The target is the lipopolysaccharide export system protein LptA from Alcaligenaceae.

Target sequence: MKKRILLPLSLCLSFFSVFAPAQTIEPDTVILSDTLDYDDIKRQSIFSGNVILTRGNLDLRADRVEVNEQADGSQLAIATVKTSARVQARQETPEKFEVIKGESLRAEYHSGTEQLVLIGQAVLTRTICGKTIDSIRGERVVYNKKSDTYQALGGPQSADSQKRVRSIARPRAHIERAIAECKQKSN

Starting minibinder sequence: MRRREAKVIRLITPRGVLLFFEYDDGEVDEAYIPKGASRRERRRLLLRLARRLARKGVPARLRPPRPS

A model of the two together, with the target as the first chain:
């Protein structure tokens, strides 16, 4: 009887080892565009025209995306737009009922640090079930995906009319109510 | 043939680079360049793809490494 308990433990350890060092395969970066300029010497790709970059749950839309391989093998993606347009960033986390949206004149995605940097007329909002929970405006807004934190700086190109950082955050009770309402609607 | 841009372009950084051009009729031109491929192999793969794209008038430029 007791020796059979050891067999299940051994089997669980074996299965857990196979799945525990889990091939958390880094998501592919998929980029759609009208044109491509690829330089193997510079390790650089320039995508132009109706550009959509997708990596995991991140979607970045622009008129031009330049991707540069860094010395550590990570990628730096630089997104820009023509006049009157904005770079659009979107991150969906369905298990949290969460959507993060960003807009700016220029954006950078650093794959090594998992940072999204919005530069110029920068606005970042977080919604839960369509209700805005957090909003931040500035000249430069940095979203760190690993820590789920925001940083912002004001300046001449701030989205705030007073050239400062403007931030709005909802109380925790408001967030919890939004989640509860979302779950009720699933019926 | 047709001068088209309907494509899916994929970049796979941990293992190599996939350049993938899909046209509106479902035809595909592609090159996969493994990480660690020699300069000669990278040049060969990129030049082959570039010739295919040029024949179709695709507005893409591929700049291979120089010969050694």
């Amino acid at each position: 009887m007791k020796k059979r308990i050891l067999l299940p433990l051994s089997l669980c350890l074996s299965f857990f080892s196979v799945f525990a060092p889990a091939q958390t395969i880094e998501p592919d970066t998929v980029i759609l565009s009208d044109t491509l300029d690829y330089d193997d010497i510079k390790r650089q790709s320039i995508f132009s025209g109706n550009v959509i970059l997708t990596r995991g749950n991140l979607d970045l839309r622009a008129d031009r995306v330049e991707v540069n391989e860094q010395a550590d093998g990570s990628q730096l993606a630089i997104a820009t737009v023509k006049t009157s347009a904005r770079v659009q960033a979107r991150q969906e986390t369905p298990e949290k009922f969460e959507v993060i949206k960003g807009e700016s004149l220029r954006a950078e995605y650093h794959s090594g640090t998992e940072q999204l940097v919005l530069i110029g007329q920068a606005v970042l909002t977080r919604t839960i079930c369509g209700k805005t929970i957090d909003s931040i405006r500035g000249e430069r807004v940095v979203y760190n995906k690993k820590s789920d934190t925001y940083q912002a700086l004001g300046g001449p190109q701030s989205a705030d009319s007073q050239k400062r950082v403007r931030s709005i955050a909802r109380p925790r009770a408001h967030i919890e109510r939004a989640i509860a309402e979302c779950k009720q609607k699933s019926n | 043939m047709r001068r088209r841009e309907a494509k899916v372009i994929r970049l796979i950084t941990p293992r190599g680079v996939l350049l993938f051009f899909e046209y509106d009729d479902g035809e595909v031109d592609e090159a996969y360049i493994p990480k660690g491929a020699s300069r000669r192999e990278r040049r060969r793969l990129l030049l082959r793809l570039a010739r295919r794209l040029a024949r179709k008038g695709v507005p893409a430029r591929l700049r291979p490494p120089r010969p050694s």

All structures and effects on binding described here are computed predictions, not measurements.

## Variant 1: R10K

Arg10, in the binder's first strand, only grazes the target's Thr29, Val30 and Ile31. R10K is predicted to strengthen binding, and this variant becomes the parent sequence, on which further changes are made. Lys10 forms a backbone hydrogen bond with target Ile31, hydrogen-bonds to Ser45 and rests against Phe47. The slimmer side chain may fit this surface better than arginine does.

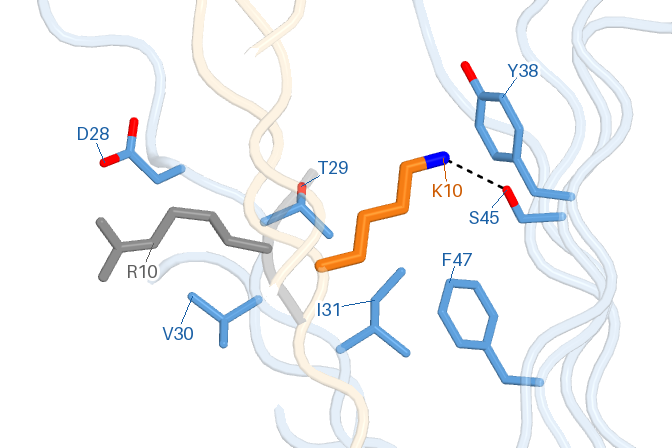
R10K, with the old side chain in gray, the new one in orange and target residues, including Ile31, Ser45 and Phe47, in blue. Here and below, any dashes link polar atoms that lie close in one sampled model; only those that persist from model to model count as bonds in the text.

## Variant 2: A6G/P65N

Both changes fall in binder loops, where Ala6 brushes target Ser33 and Asp34, and Pro65 lies against target Asp40. The pair is predicted to be severely damaging. Gly6 has no lasting contact, Asn65 meets target Ile41, and binder Leu19 and Leu62 lose target Tyr38. Added backbone flexibility may be responsible, but neither change is tested alone.

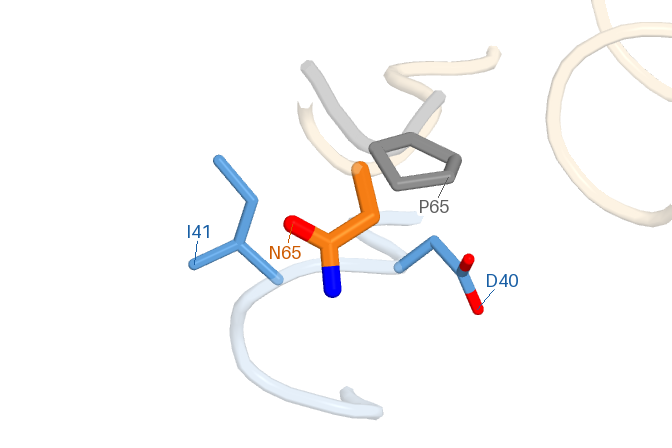
P65N beside target Asp40 and Ile41.

## Variant 3: L46A

Leu46 projects from the binder's helix onto target Tyr38 and Asp40. With alanine here, the binder is predicted to bind far more weakly, and no reliable model of the complex emerges. Leucine probably fills the space between the helix and the tyrosine ring, which a methyl group cannot span.

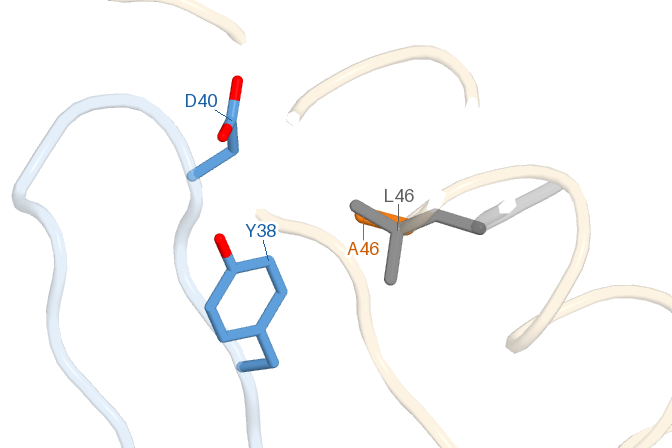
L46A with target Tyr38 and Asp40.

## Variant 4: R42I/R63K

Arg42, in the binder's helix, forms a salt bridge with target Asp40. Arg63, in its fourth strand, makes backbone hydrogen bonds with target Tyr38 and Asp40 and touches Asp39. Together the changes are predicted to weaken binding greatly. Lys63 keeps the arginine's contacts, but Ile42 hardly reaches Asp40, and binder Leu46 loses that residue. The missing charge pair is a plausible cause, although this variant does not isolate it.

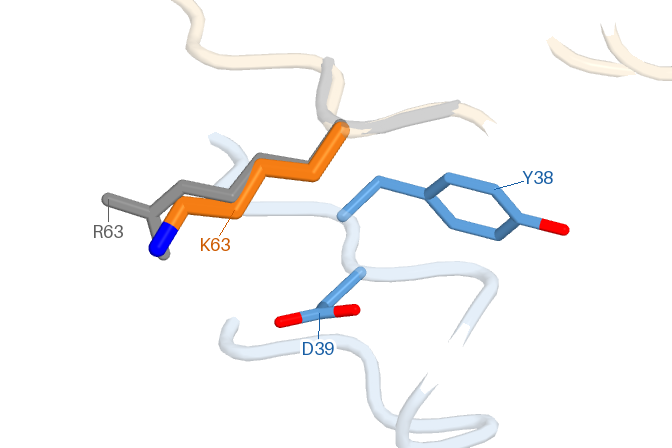
R63K near target Tyr38 and Asp39, with the old binder superimposed on the new pose.

## Variant 5: L11S

Leu11, in the binder's first strand, leans on target Asp28. Serine is predicted to be tolerated but brings no gain, so the parent sequence stays. Ser11 makes only glancing contact with target Thr29 and Val30. A hydrophobic side chain against a charged aspartate probably contributes little to begin with.

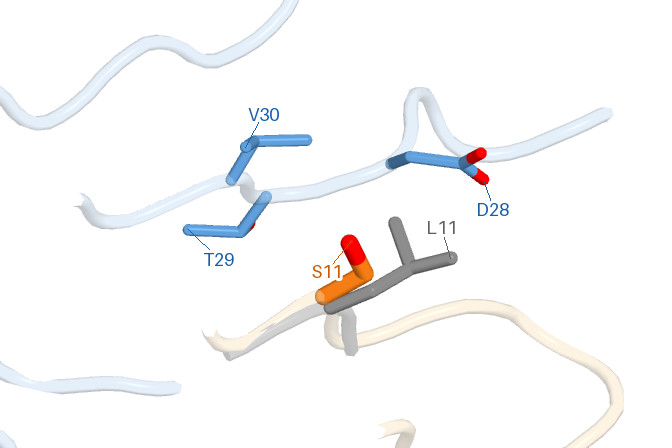
L11S alongside target Asp28, Thr29 and Val30.

## Variant 6: R63V

Binder Arg63, which runs along target Tyr38, Asp39 and Asp40, now changes alone. Predicted binding is essentially unchanged, and valine is not adopted. Val63 preserves the backbone hydrogen bonds and the contact with Asp39. This position seems to work mainly through its backbone, which adds to the suspicion that R42I is the costly change in variant 4.

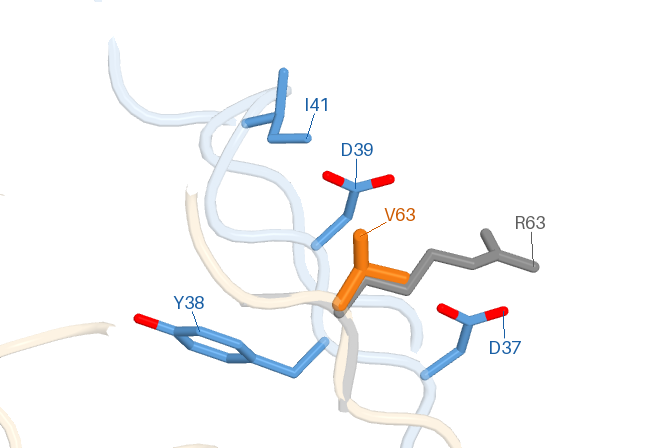
R63V with target Asp37, Tyr38, Asp39 and Ile41.

## Variant 7: P14Y

Pro14 sits in the loop after the binder's first strand, just within reach of target Glu26 and Asp28. P14Y is predicted to be highly damaging. The binder can no longer be placed with confidence, so contacts offer no explanation. Proline may shape the turn, or tyrosine may be too large for it.

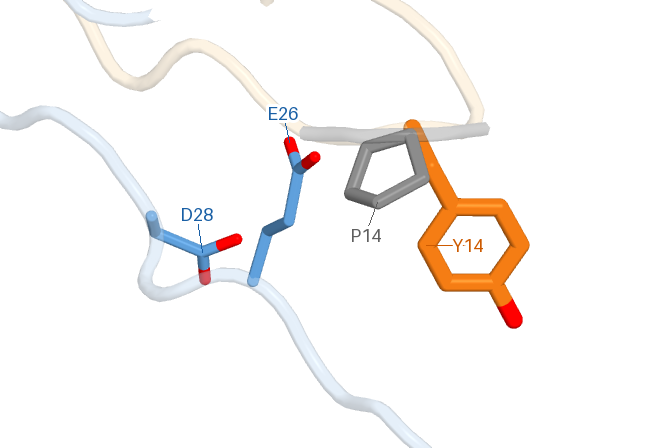
P14Y near target Glu26 and Asp28.

## Variant 8: V8W/I12N

In the binder's first strand, Val8 pairs its backbone with target Ser33 and contacts Ser33, Thr35 and Leu36. Ile12 pairs with target Thr29 and contacts Thr29 and Gln75. This variant is predicted to bind much more weakly. The new residues keep the backbone pairing, but Trp8 loses the packing against Ser33, and Asn12 trades its packing for a hydrogen bond to Gln75. Binder Arg61 also loses its backbone bond to target Leu36. The strand may prefer compact, β-branched residues at either position or both.

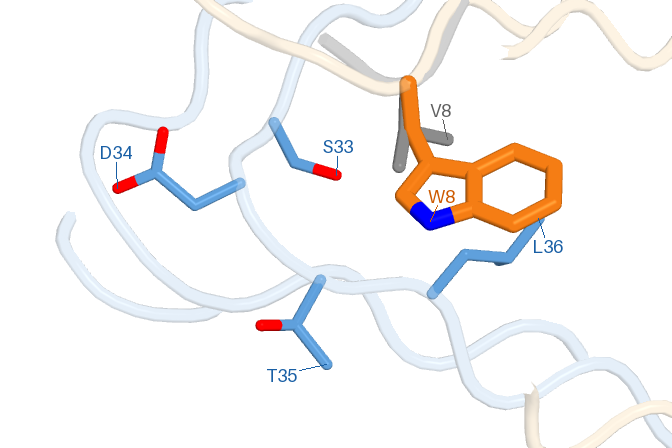
V8W beside the target stretch from Ser33 to Leu36.

## Variant 9: P65R/R66V

Near the binder's C-terminus, Pro65 rests on target Asp40 and Arg66 skims target Ile41. Changing both is predicted to weaken binding sharply. No dependable bound arrangement results, so there are no new contacts to interpret. The tail may lose a favorable shape, but the cost cannot be assigned to either change.

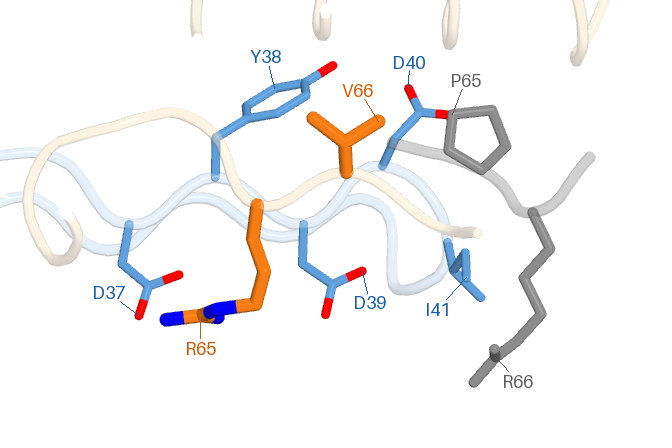
P65R/R66V overlaid on the parent's pose, with target residues Asp37 to Ile41.

## Variant 10: I12P

Binder Ile12 hydrogen-bonds to the backbone of target Thr29 and lies against Thr29 and Gln75. Proline here is predicted to be very damaging, leaving no trustworthy model of the complex. It lacks an amide hydrogen and fits poorly in a β-strand, so it probably disrupts the pairing with the target.

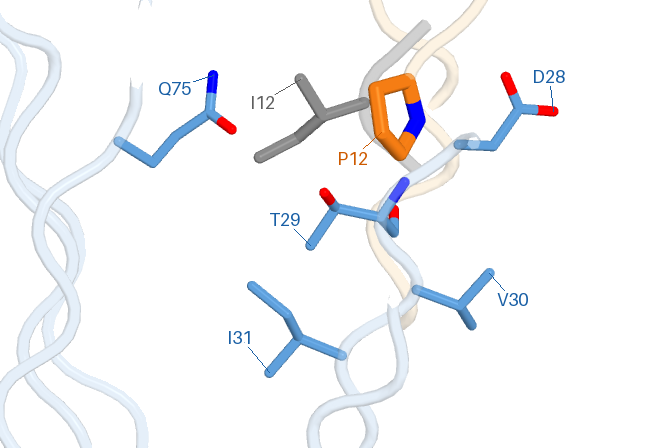
I12P overlaid on the parent's pose, with target residues including Thr29 and Gln75.

## Variant 11: K10F/P65R

Binder Lys10 engages target Ile31, Ser45 and Phe47, while Pro65 touches target Asp40. The combination is predicted to be roughly neutral and is not kept. Phe10 retains the backbone bond, gives up Ser45 and nestles among target Ile31, Leu36, Tyr38 and Phe47. Arg65 moves to target Ile41. Both changes may be harmless, or better aromatic packing may offset a cost of losing the proline.

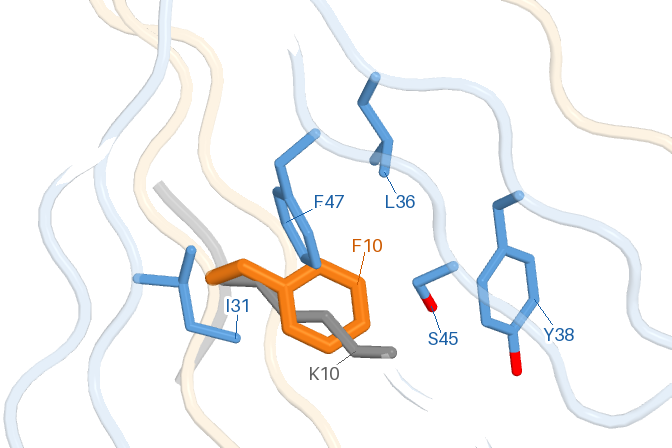
K10F among target Ile31, Leu36, Tyr38, Ser45 and Phe47.

## Variant 12: I9M

Ile9, in the binder's first strand, contacts target Leu32. I9M is predicted to be advantageous and joins R10K in the parent sequence. Met9 reaches target Val30 as well as Leu32, although binder Arg61 loses a salt bridge with target Asp37. The longer, flexible side chain may cover this hydrophobic patch more fully, though such a benefit could depend on the rest of the binder.

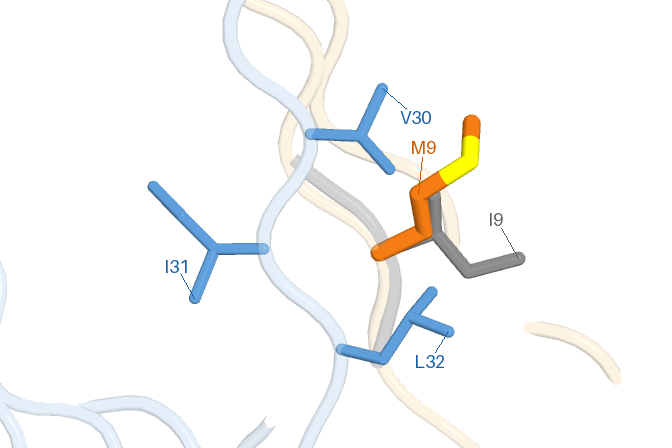
I9M with target Val30, Ile31 and Leu32.

## Variant 13: D24A/P59D

Of these binder loop residues, Asp24 has no persistent target contact and Pro59 only brushes target Thr35. The changes are predicted to be tolerated, without benefit, and are left out. Ala24 stays off the interface, while Asp59 settles against Thr35. Both positions are probably too peripheral to matter much.

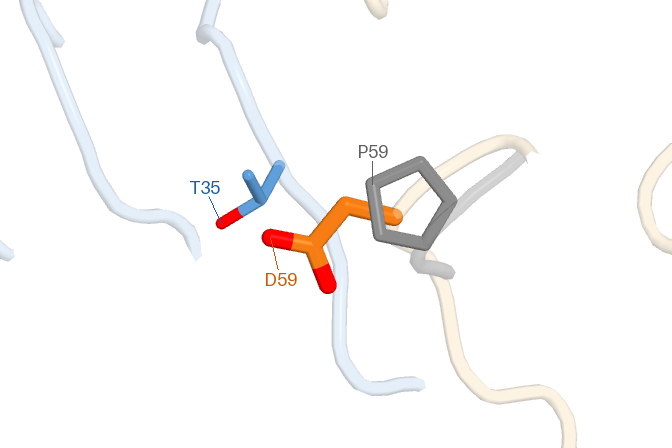
P59D next to target Thr35.

## Variant 14: A60K

Ala60, just before the binder's fourth strand, lightly touches target Leu36. Lysine is predicted to weaken binding substantially. Lys60 finds no stable partner and the binder shifts: its Leu19 leaves target Tyr38, and its Arg61 loses both the backbone bond to target Leu36 and the contact with Asp37. A long, charged side chain probably cannot be accommodated here.

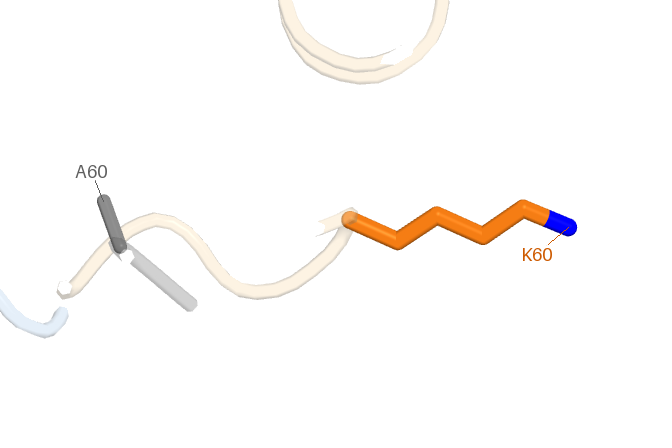
A60K, with the old binder superimposed on the new pose and no target residue near enough to show.

## Variant 15: V17F/F20R

Val17 and Phe20 lie in the binder's second strand, and neither contacts the target consistently. The variant is predicted to bind more tightly, so both changes enter the parent sequence. Phe17 reaches target Tyr38, whereas Arg20 remains off the interface. Binder Leu19 gains target Leu36, and binder Leu62 loses Tyr38. The new aromatic contact is a likely explanation, but F20R may contribute indirectly.

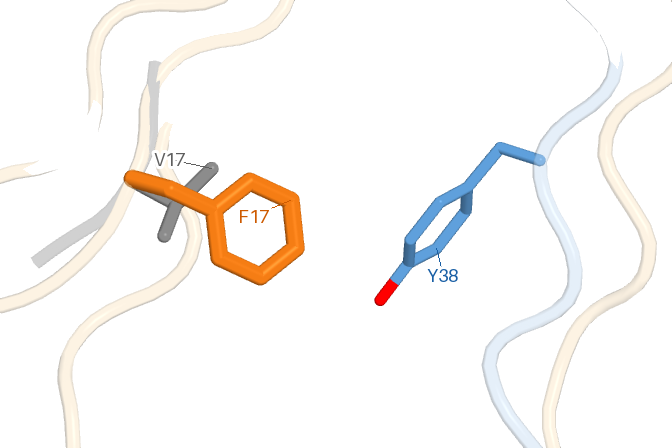
V17F with target Tyr38.

## Variant 16: M9I

Binder Met9, which spans target Val30 and Leu32, returns to isoleucine. The change is predicted to make little difference, and methionine stays. Ile9 again contacts only Leu32. Set beside variant 12, this suggests that reaching Val30 is dispensable, perhaps more so once V17F/F20R is present.

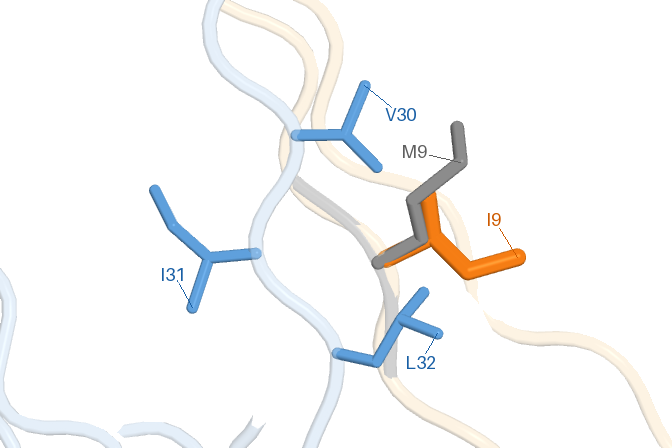
M9I beside target Val30, Ile31 and Leu32.

## Variant 17: E22R

Glu22, in the binder's second strand, has no regular partner on the target. Reversing its charge is predicted to be tolerated, with no advantage, and the parent sequence is retained. Arg22 also stays clear of the target, which probably explains the indifference. A salt bridge appears between binder Lys7 and target Asp34 without evident benefit.

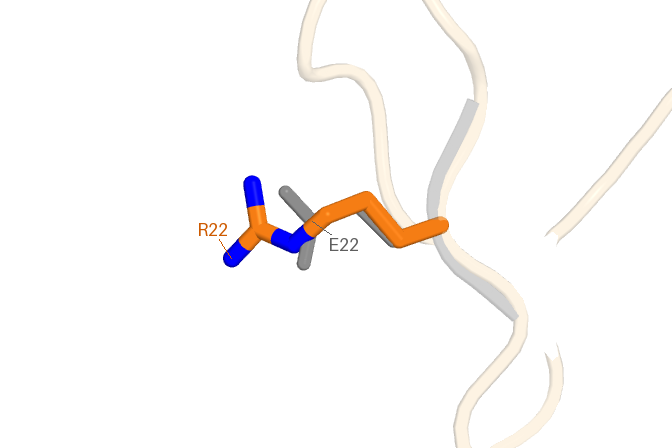
E22R, with no target residue close enough to show.

## Variant 18: A60L

Binder Ala60, at the edge of target Leu36, now becomes leucine. This is predicted to weaken binding and is not carried forward. Leu60 does press against Leu36, but binder Arg61 loses its backbone bond to that residue, binder Leu19 loses target Tyr38, and binder Arg42 exchanges its salt bridge with target Asp40 for a hydrogen bond to its backbone. Since lysine also disturbs Arg61 and Leu19, bulk at position 60 probably pries the strands apart.

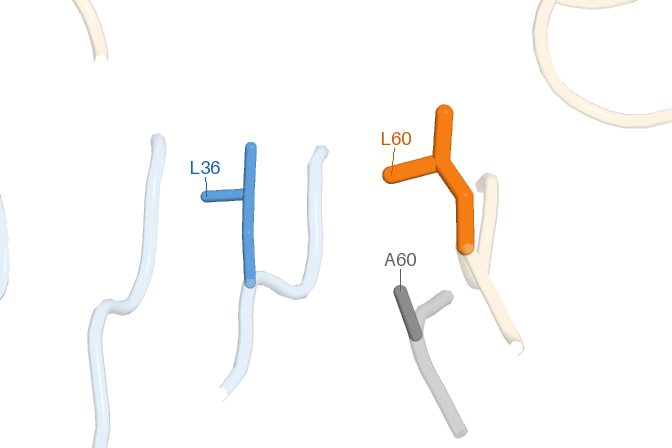
A60L and target Leu36, with the old binder superimposed on the new pose.

## What the predictions favor

The best design is variant 15, which carries I9M/R10K/V17F/F20R. It is predicted to bind far more tightly than the starting sequence, and its interface is modelled with confidence.

Final sequence: MRRREAKVMKLITPRGFLLRFEYDDGEVDEAYIPKGASRRERRRLLLRLARRLARKGVPARLRPPRPS

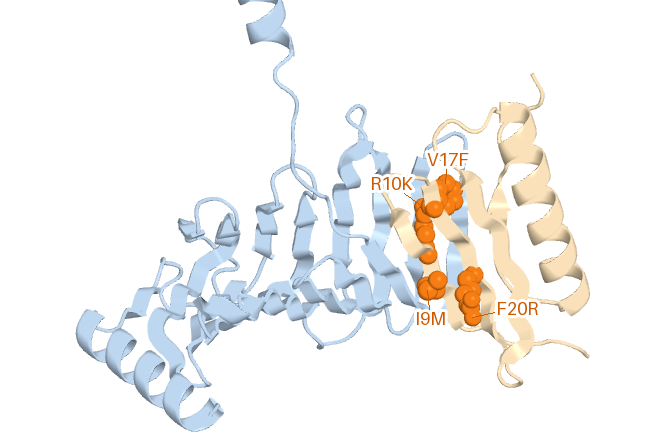
The final complex, with the target in pale blue, the binder in pale orange and side chains that differ from the start as orange spheres.

The predictions favor a binder that pairs its backbone with the target's strands. Binder positions 8, 10 and 12 bond to target Ser33, Ile31 and Thr29, while positions 61 and 63 bond to target Leu36, Tyr38 and Asp40. Valine at 8 and isoleucine at 12 are favored as a pair. Position 10 prefers lysine to arginine and accepts phenylalanine, at least alongside P65R. Position 63 takes arginine or valine.

The favored side chains give hydrophobic cover to target Leu36 and Tyr38, through binder Phe17, Leu19, Phe21 and Leu46, of which only Leu46 is tested alone. Methionine or isoleucine at position 9 covers target Leu32, and a positive residue at 42 appears to suit target Asp40. Binder positions 11, 22, 24 and 59 tolerate the changes tried.

The predictions argue against shrinking binder Leu46, enlarging Ala60, placing proline at position 12 or replacing Pro14 with tyrosine, and against the paired loop changes A6G/P65N and P65R/R66V. Even residues that scarcely touch the target may be needed to keep the paired strands in place.